# A minibinder against an archaeal DUF3194 protein

The site on this archaeal DUF3194 domain-containing protein posed a problem of mixed chemistry. One target helix offered a largely nonpolar face, with glutamates and a lysine crowded at one end and another lysine beside a polar loop at the other. A binder had to cover the greasy middle while accommodating charged and polar groups that are costly to take out of water.

The target sequence: MDDLNLLLELSTLENVAEAWKIVGEWQFVIETNNGPRKVRIKVLMDENGRYMAYPDIYIDGYIPIHLYDSVEEAVKVTLALVIGNLMKKSNPVIKPYEDY

The starting design, a 94-residue minibinder: SKEEKERYDRNMFKAFQALGVLLGDPDISEEHAEEIAEFLFELAEEFPKELAEKVLRYLKDFYEWNEENMSELKKELVKRIMKKVEEVIEEKSQ

The two are predicted to dock like this:
């Protein structure tokens, strides 16, 4: 049974609202205005072979969560948006994304 | 302090490059390239003159080296960002 067929089957179980496979997780140390900061980015795949990515933090209330056609795009864009938002202000308010 | 300002400018230039390189990356869809470009516009508005000048030189070199491999939309996005950076330099020169 391939991953997409398994995901489809699991997503149709009663009380399962969504099913995603975690297909990658990266950890970065990003140089910021307030020193180095550790950030993780997780990439998930749905039953249609589409990818979602998100970081482990909010930055000034923003979290870049989008749907992508590839793992490479997912991690590259999410990392870039995290970096950009961390550098947008000299003292951003950073909070953990509790649903990471 | 002067050290904090220099660190900020250095890190901002690196951040701009990290987002900017994606505009020439074939892995990046045009939808997300537009989002990145909008974010680069926001960053550029706050640049001091010296940083904006450094960024403009980077963008011109980047465009020259990558234009053969960019879609027409991505090329237009880079040109618009360069024009925005030129406007910021002019505003900060007055």
């Amino acid at each position: 049974m391939d991953d997409l067929n398994l995901l489809l089957e699991l997503s149709t179980l009663e009380n399962v609202a969504e099913a995603w496979k975690i297909v990658g997780e990266w950890q970065f140390v990003i140089e910021t205005n307030n020193g180095p900061r550790k950030v993780r980015i997780k990439v998930l795949m749905d039953e249609n072979g589409r990818y979602m990515a998100y970081p482990d933090i909010y930055i000034d209330g923003y979290i870049p969560i989008h749907l992508y056609d590839s793992v490479e795009e997912a991690v590259k864009v999410t990392l870039a948006l995290v970096i950009g938002n961390l550098m947008k202000k000299s003292n951003p308010v950073i909070k953990p994304y509790e649903d990471y | 302090s002067k050290e904090e300002k220099e660190r900020y400018d250095r890190n901002m230039f690196k951040a701009f490059q990290a987002l900017g390189v994606l505009l020439g990356d074939p892995d990046i869809s045009e939808e997300h390239a537009e989002e990145i470009a909008e974010f680069l516009f926001e960053l550029a508005e706050e640049f001091p003159k010296e940083l904006a000048e450094k960024v403009l030189r980077y963008l011109k070199d980047f465009y020259e080296w990558n234009e053969e491999n960019m879609s027409e939309l991505k090329k237009e996005l880079v040109k618009r960002i360069m024009k925005k950076v030129e406007e910021v330099i002019e505003e900060k020169s007055q």

None of these binders was made or assayed; structures and outcomes alike were computed. Each design carried one substitution, chosen by a script, and was compared with the baseline, meaning the best design up to that point. At the outset, the binder's first two helices lay against the target helix, and the loop between them met its charged end.

## The binder's loop

The first design carried Asp25→Arg, reversing the charge of a loop residue that had formed a salt bridge with target Lys76. With this substitution, the binder was predicted to interact far more weakly than the baseline. It could not be placed on the target with confidence, so its contacts were unknown. Arginine probably turned an attraction to the lysine into a repulsion.

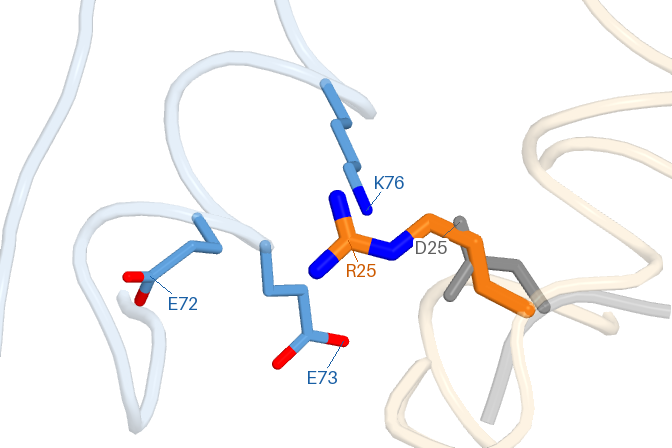
Asp25→Arg laid onto the earlier design's pose, with the old side chain in gray, the new one in orange, and target Glu72, Glu73 and Lys76 in blue. Only one of the repeated predictions is pictured each time, with dashes for its possible hydrogen bonds; the description keeps to bonds found in a majority of the models.

Ser29→Asp changed a loop residue that had hydrogen-bonded to target Glu73 through both backbone and side chain. The prediction was for a much looser binder than the baseline, and no reliable binding arrangement emerged. A serine hydroxyl can donate a hydrogen bond to a carboxylate, whereas aspartate presumably gave up that bond and set like charges together.

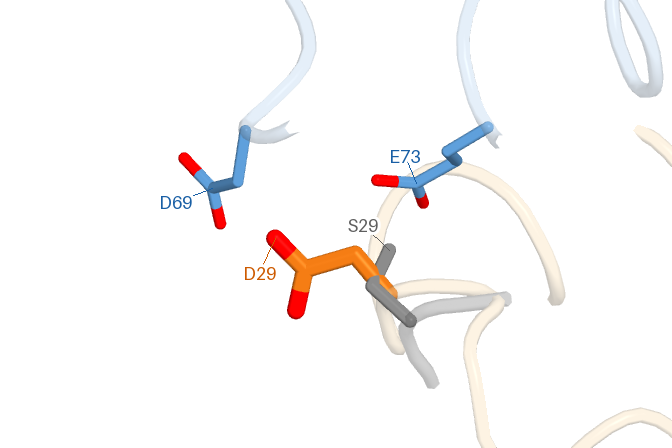
Ser29→Asp, shown with target Asp69 and Glu73.

## The edges of the helical face

In the binder's first helix, Tyr8→Asn replaced a ring that had rested against target Asn33. As a variant of the baseline, it was computed to bind about equally well. Asn8 only grazed target Asn33 and Ser90. Elsewhere, binder Ala18 gained contact with target Ile83 and binder Leu19 with target Leu81, while binder His32 left target Val77 and binder Glu42 lost its salt bridge to target Lys88. These shifts may have offset one another, and the substitution was not kept.

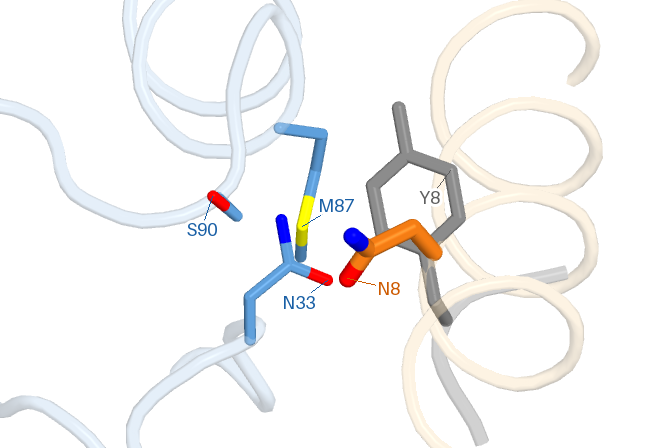
Tyr8→Asn, shown with target Asn33, Met87 and Ser90.

His32→Gln altered a residue in the second helix that had lain against target Tyr68 and Val77 and hydrogen-bonded to Glu73. The predicted binding outlook was negative, and the geometry of the complex was uncertain. Glutamine can also form hydrogen bonds, but its longer, more flexible side chain may have fitted this spot poorly.

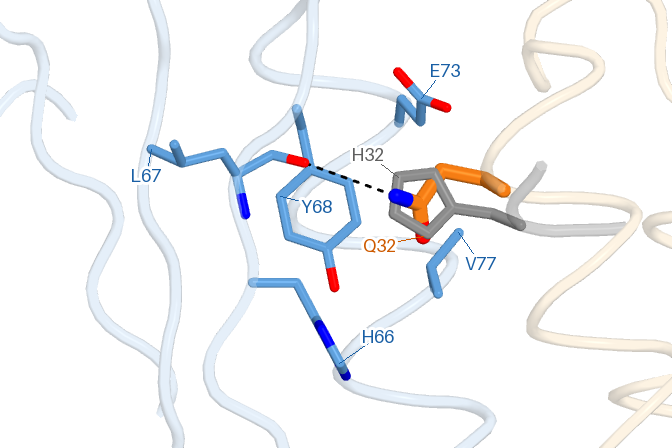
His32→Gln among target His66, Leu67, Tyr68, Glu73 and Val77.

Back in the first helix, Asn11→Lys put a positive charge where asparagine had touched target Glu31. Carrying it, the binder formed a weaker modelled interaction than the baseline did. The lysine hydrogen-bonded to the backbone of target Thr32 and leaned on Thr32 and Met87, without forming a salt bridge to Glu31. An unpaired charge at the interface may have cost more than those contacts returned.

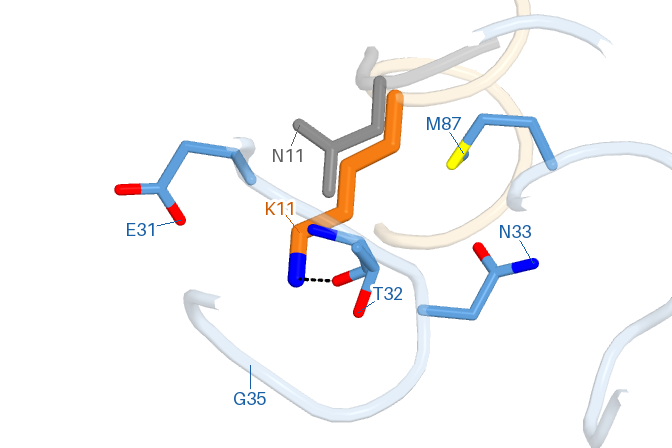
Asn11→Lys, shown with target Glu31, Thr32, Asn33, Gly35 and Met87.

## Along the target helix

Asp27→Val exchanged a loop carboxylate, which had been salt-bridged to target Lys76, for a small branched hydrocarbon. This binder was predicted to be tighter than the baseline. Val27 settled against target Glu72 and Glu73, while binder Ile28 lost its contact with target Lys76. Removing a negative charge near the glutamates was plausibly worth more than the salt bridge. The design became the baseline, and Val27 was carried forward.

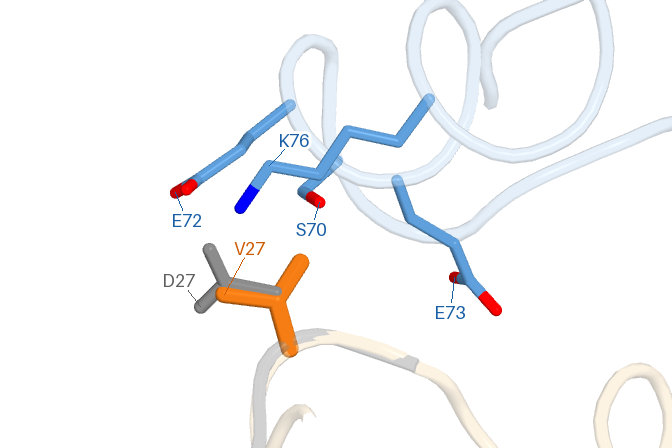
Asp27→Val beside target Ser70, Glu72, Glu73 and Lys76.

His32→Asn shortened the second-helix residue that, in this baseline, contacted target His66 and Tyr68. The variant was expected to be about as effective a binder as the baseline. Asn32 kept the contact with target Tyr68 and made a hydrogen bond to Glu73. A compact amide could apparently stand in for the ring where glutamine had not, although the two were tried on different baselines. His32 was retained.

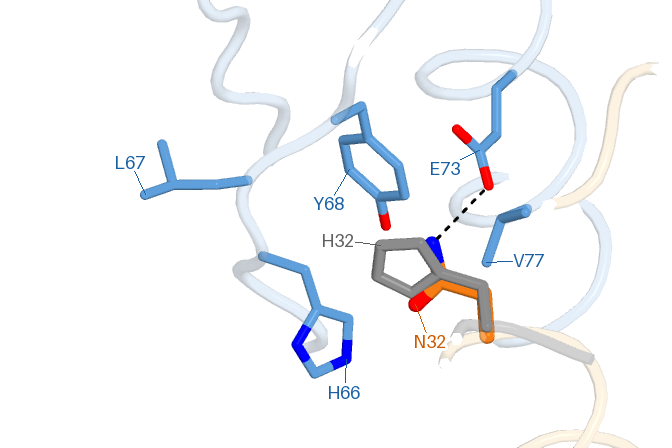
His32→Asn among target His66, Leu67, Tyr68, Glu73 and Val77.

Ala15→Glu placed an acid in the first helix, where a methyl group had sat against target Met87. The computed outlook for binding was strongly negative, and the binder found no dependable position on the target. The likely trouble was both size and charge, since glutamate would have needed more room and brought a carboxylate up against a nonpolar side chain.

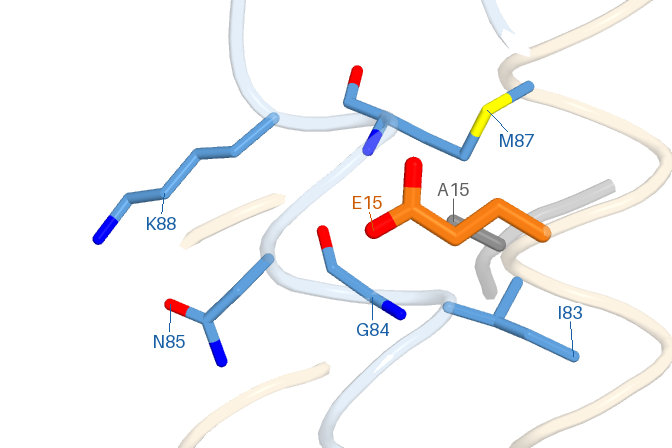
Ala15→Glu, shown with target Ile83, Gly84, Asn85, Met87 and Lys88.

## Opposite the target's paired glutamates

Val27→Lys introduced a positive charge at the loop position that had rested on target Glu72 and Glu73. With lysine there, the predicted interaction was weaker than the baseline's. Lys27 lay along target Glu72 and formed a salt bridge with it, but the contact with Glu73 was gone, and binder Asp25 now sat close to the like charge of target Glu72. Exposed salt bridges often yield little, because both partners are already well hydrated, and this one may not have covered the losses.

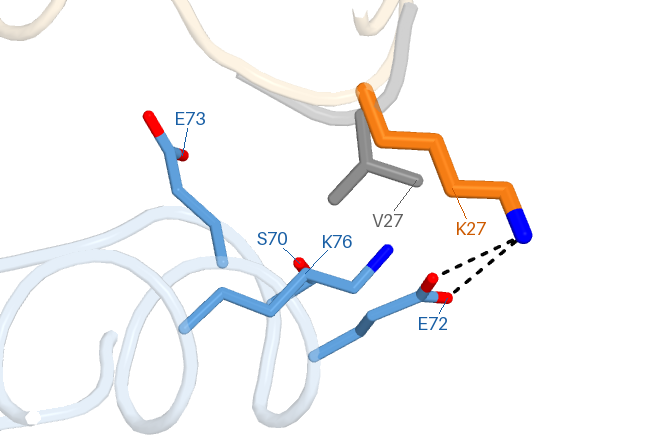
Val27→Lys beside target Ser70, Glu72, Glu73 and Lys76.

Val27→Glu put the opposite charge in place of the same valine, against the same target glutamates. The binder was predicted to be far looser than the baseline, with no trustworthy model of the complex. Repulsion was the natural explanation. Valine had now outperformed aspartate, lysine and glutamate, which suggested that this patch of mixed charge suited a compact, neutral neighbor.

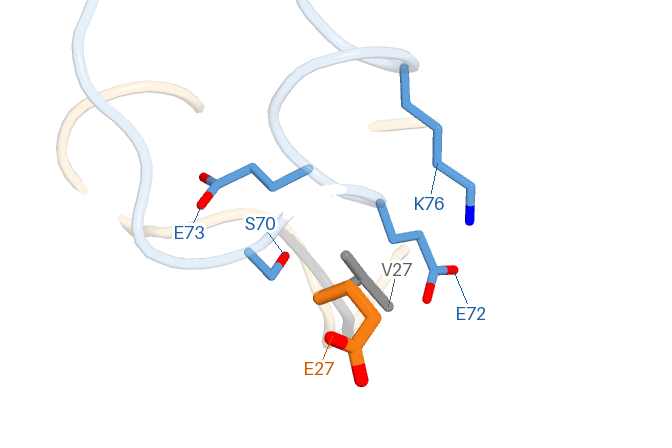
Val27→Glu beside target Ser70, Glu72, Glu73 and Lys76.

## Around the far end of the target helix

In the second helix, Leu43→Asn replaced a side chain that had only brushed target Lys88. As a variant of the baseline, it was a weaker binder in the prediction. Asn43 touched that lysine just as lightly, and binder Tyr8 gained contacts with target Lys88 and Lys89, including a hydrogen bond to the Lys88 backbone. The contacts did not explain the decline, though asparagine's lower helix propensity might have contributed.

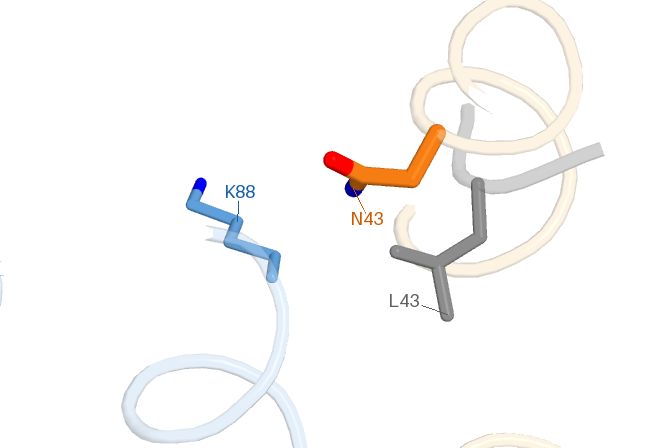
Leu43→Asn, shown with target Lys88.

Asn11→Tyr brought an aromatic ring to the first helix, where the baseline's asparagine hydrogen-bonded to target Asn33. The predicted binding outlook was roughly neutral. Tyr11 spread across target Glu31, Thr32, Asn33 and Met87, and that broader contact perhaps just repaid the lost hydrogen bond. The position seemed to accept neutral bulk more readily than lysine's charge, but Asn11 stayed.

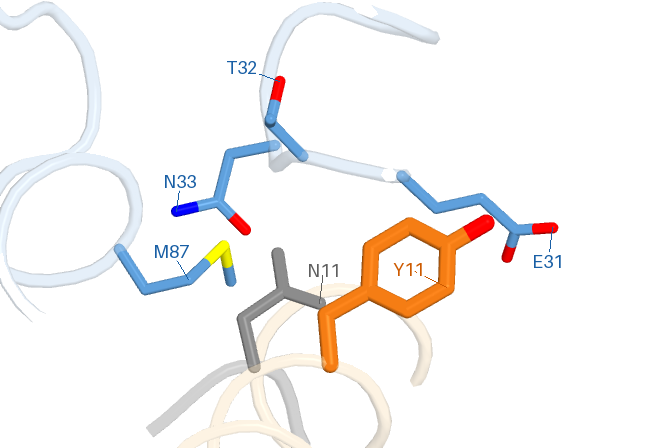
Asn11→Tyr among target Glu31, Thr32, Asn33 and Met87.

Ala18→Leu enlarged a first-helix side chain that had touched target Ile83. Carrying the leucine, the binder was computed to hold the target more weakly than the baseline. Leu18 still met target Ile83, and binder Leu22 gained contact with target Ala80, but binder Val27 lost target Glu73. The extra bulk reached no new partner and may have nudged the binder out of its earlier fit.

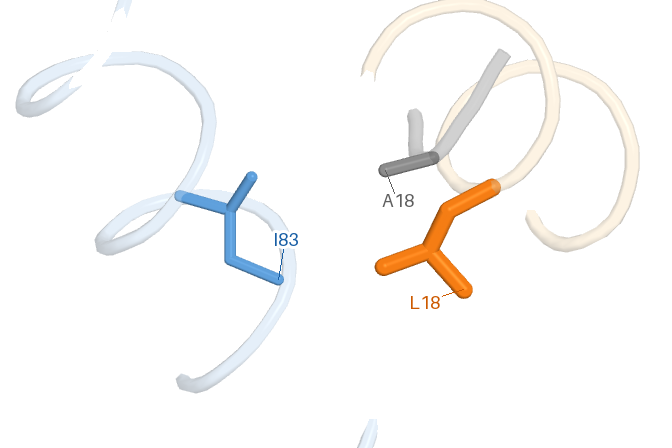
Ala18→Leu beside target Ile83.

## Outside the contact surface

Glu68→Gly removed a side chain from the binder's third helix that had made no consistent contact with the target. Predicted binding was on par with the baseline. Glycine had no lasting target contact either, and although it tends to destabilize helices, no clear penalty appeared here. The substitution was not adopted.

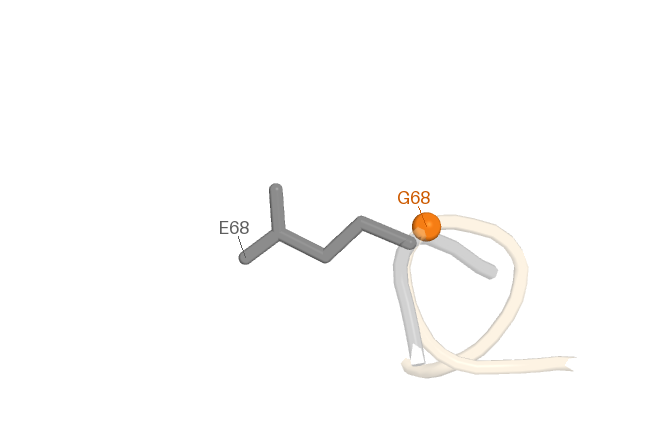
Glu68→Gly, with no target residue close enough to be drawn.

Gln17→Lys added a charge to the first helix, at another position without a regular partner on the target. This variant was modelled as about equal to the baseline in binding. The lysine likewise found no steady partner, which probably explained the indifference, and the baseline stood.

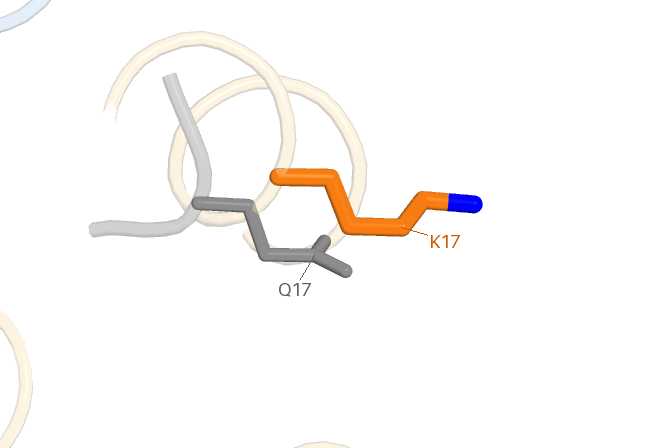
Gln17→Lys, with no target residue near enough to appear.

## The contact face of the first helix

Leu22→His put an imidazole where leucine had lain against target Lys76. The computed binding outlook was sharply negative, and the binder's placement could not be established. Much of a lysine side chain is hydrocarbon, and leucine probably matched that surface in a way that a flat, polar ring could not.

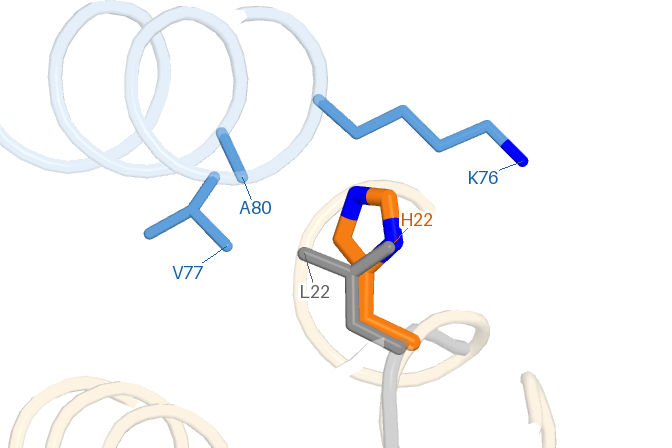
Leu22→His, shown with target Lys76, Val77 and Ala80.

Met12→Gln swapped a nonpolar side chain, which in this baseline rested on target Lys88, for an amide of similar length. Carrying it, the binder was predicted to interact far more strongly than the baseline. Gln12 hydrogen-bonded to target Asn33 and to the backbone of target Met87. Binder Lys14 also gained a salt bridge to target Glu31, and binder Leu22 reached target Ala80. Against that, binder Asp25 came near the like charge of target Glu72, and binder Glu35 lost its hydrogen bond and packing with target His66. The amide probably helped by bridging the target's polar loop and the end of its helix, though the accompanying shifts may have shared in the gain. The substitution was kept.

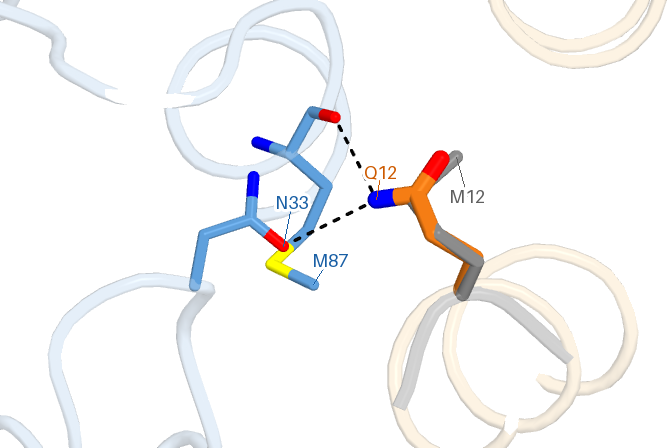
Met12→Gln with target Asn33 and Met87, the old binder laid onto the new pose.

## The interface as a whole

The best design combined Asp27→Val and Met12→Gln, and it was predicted to bind far better than the starting design.

Its sequence: SKEEKERYDRNQFKAFQALGVLLGDPVISEEHAEEIAEFLFELAEEFPKELAEKVLRYLKDFYEWNEENMSELKKELVKRIMKKVEEVIEEKSQ

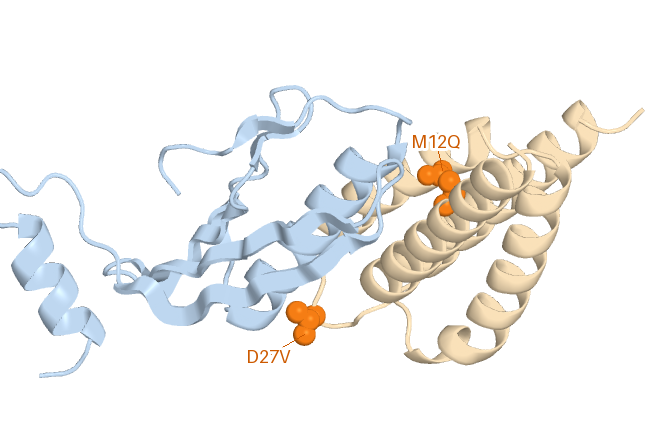
The final complex, with the target in pale blue, the binder in pale orange, and the side chains from Met12→Gln and Asp27→Val as orange spheres.

The predictions favored a nonpolar center with well-placed hydrogen bonds at either end. In the center, binder Ala15 met target Met87, and binder Leu22 covered target Lys76 and Ala80. Alanine was preferred to glutamate at position 15 and to leucine at 18, and leucine to histidine at 22, which argued for small side chains at the first two and an aliphatic one at the third. Binder Leu19, Ile28, Ile36 and Phe39 extended this surface along the target helix, although they were never varied.

Near the target's polar loop, the predictions favored glutamine at binder position 12, where it could reach both target Asn33 and the Met87 backbone. Position 11 accepted asparagine or tyrosine better than lysine, and position 43 did better with leucine than with asparagine.

At the charged end, they favored an acid at binder position 25 for target Lys76, serine at 29 for target Glu73, a compact neutral residue at 27, and histidine or asparagine at 32 against target Tyr68. The changes most worth avoiding, by predicted binding, were an acid at 15, 27 or 29, a charge reversal at 25, and a polar ring at 22.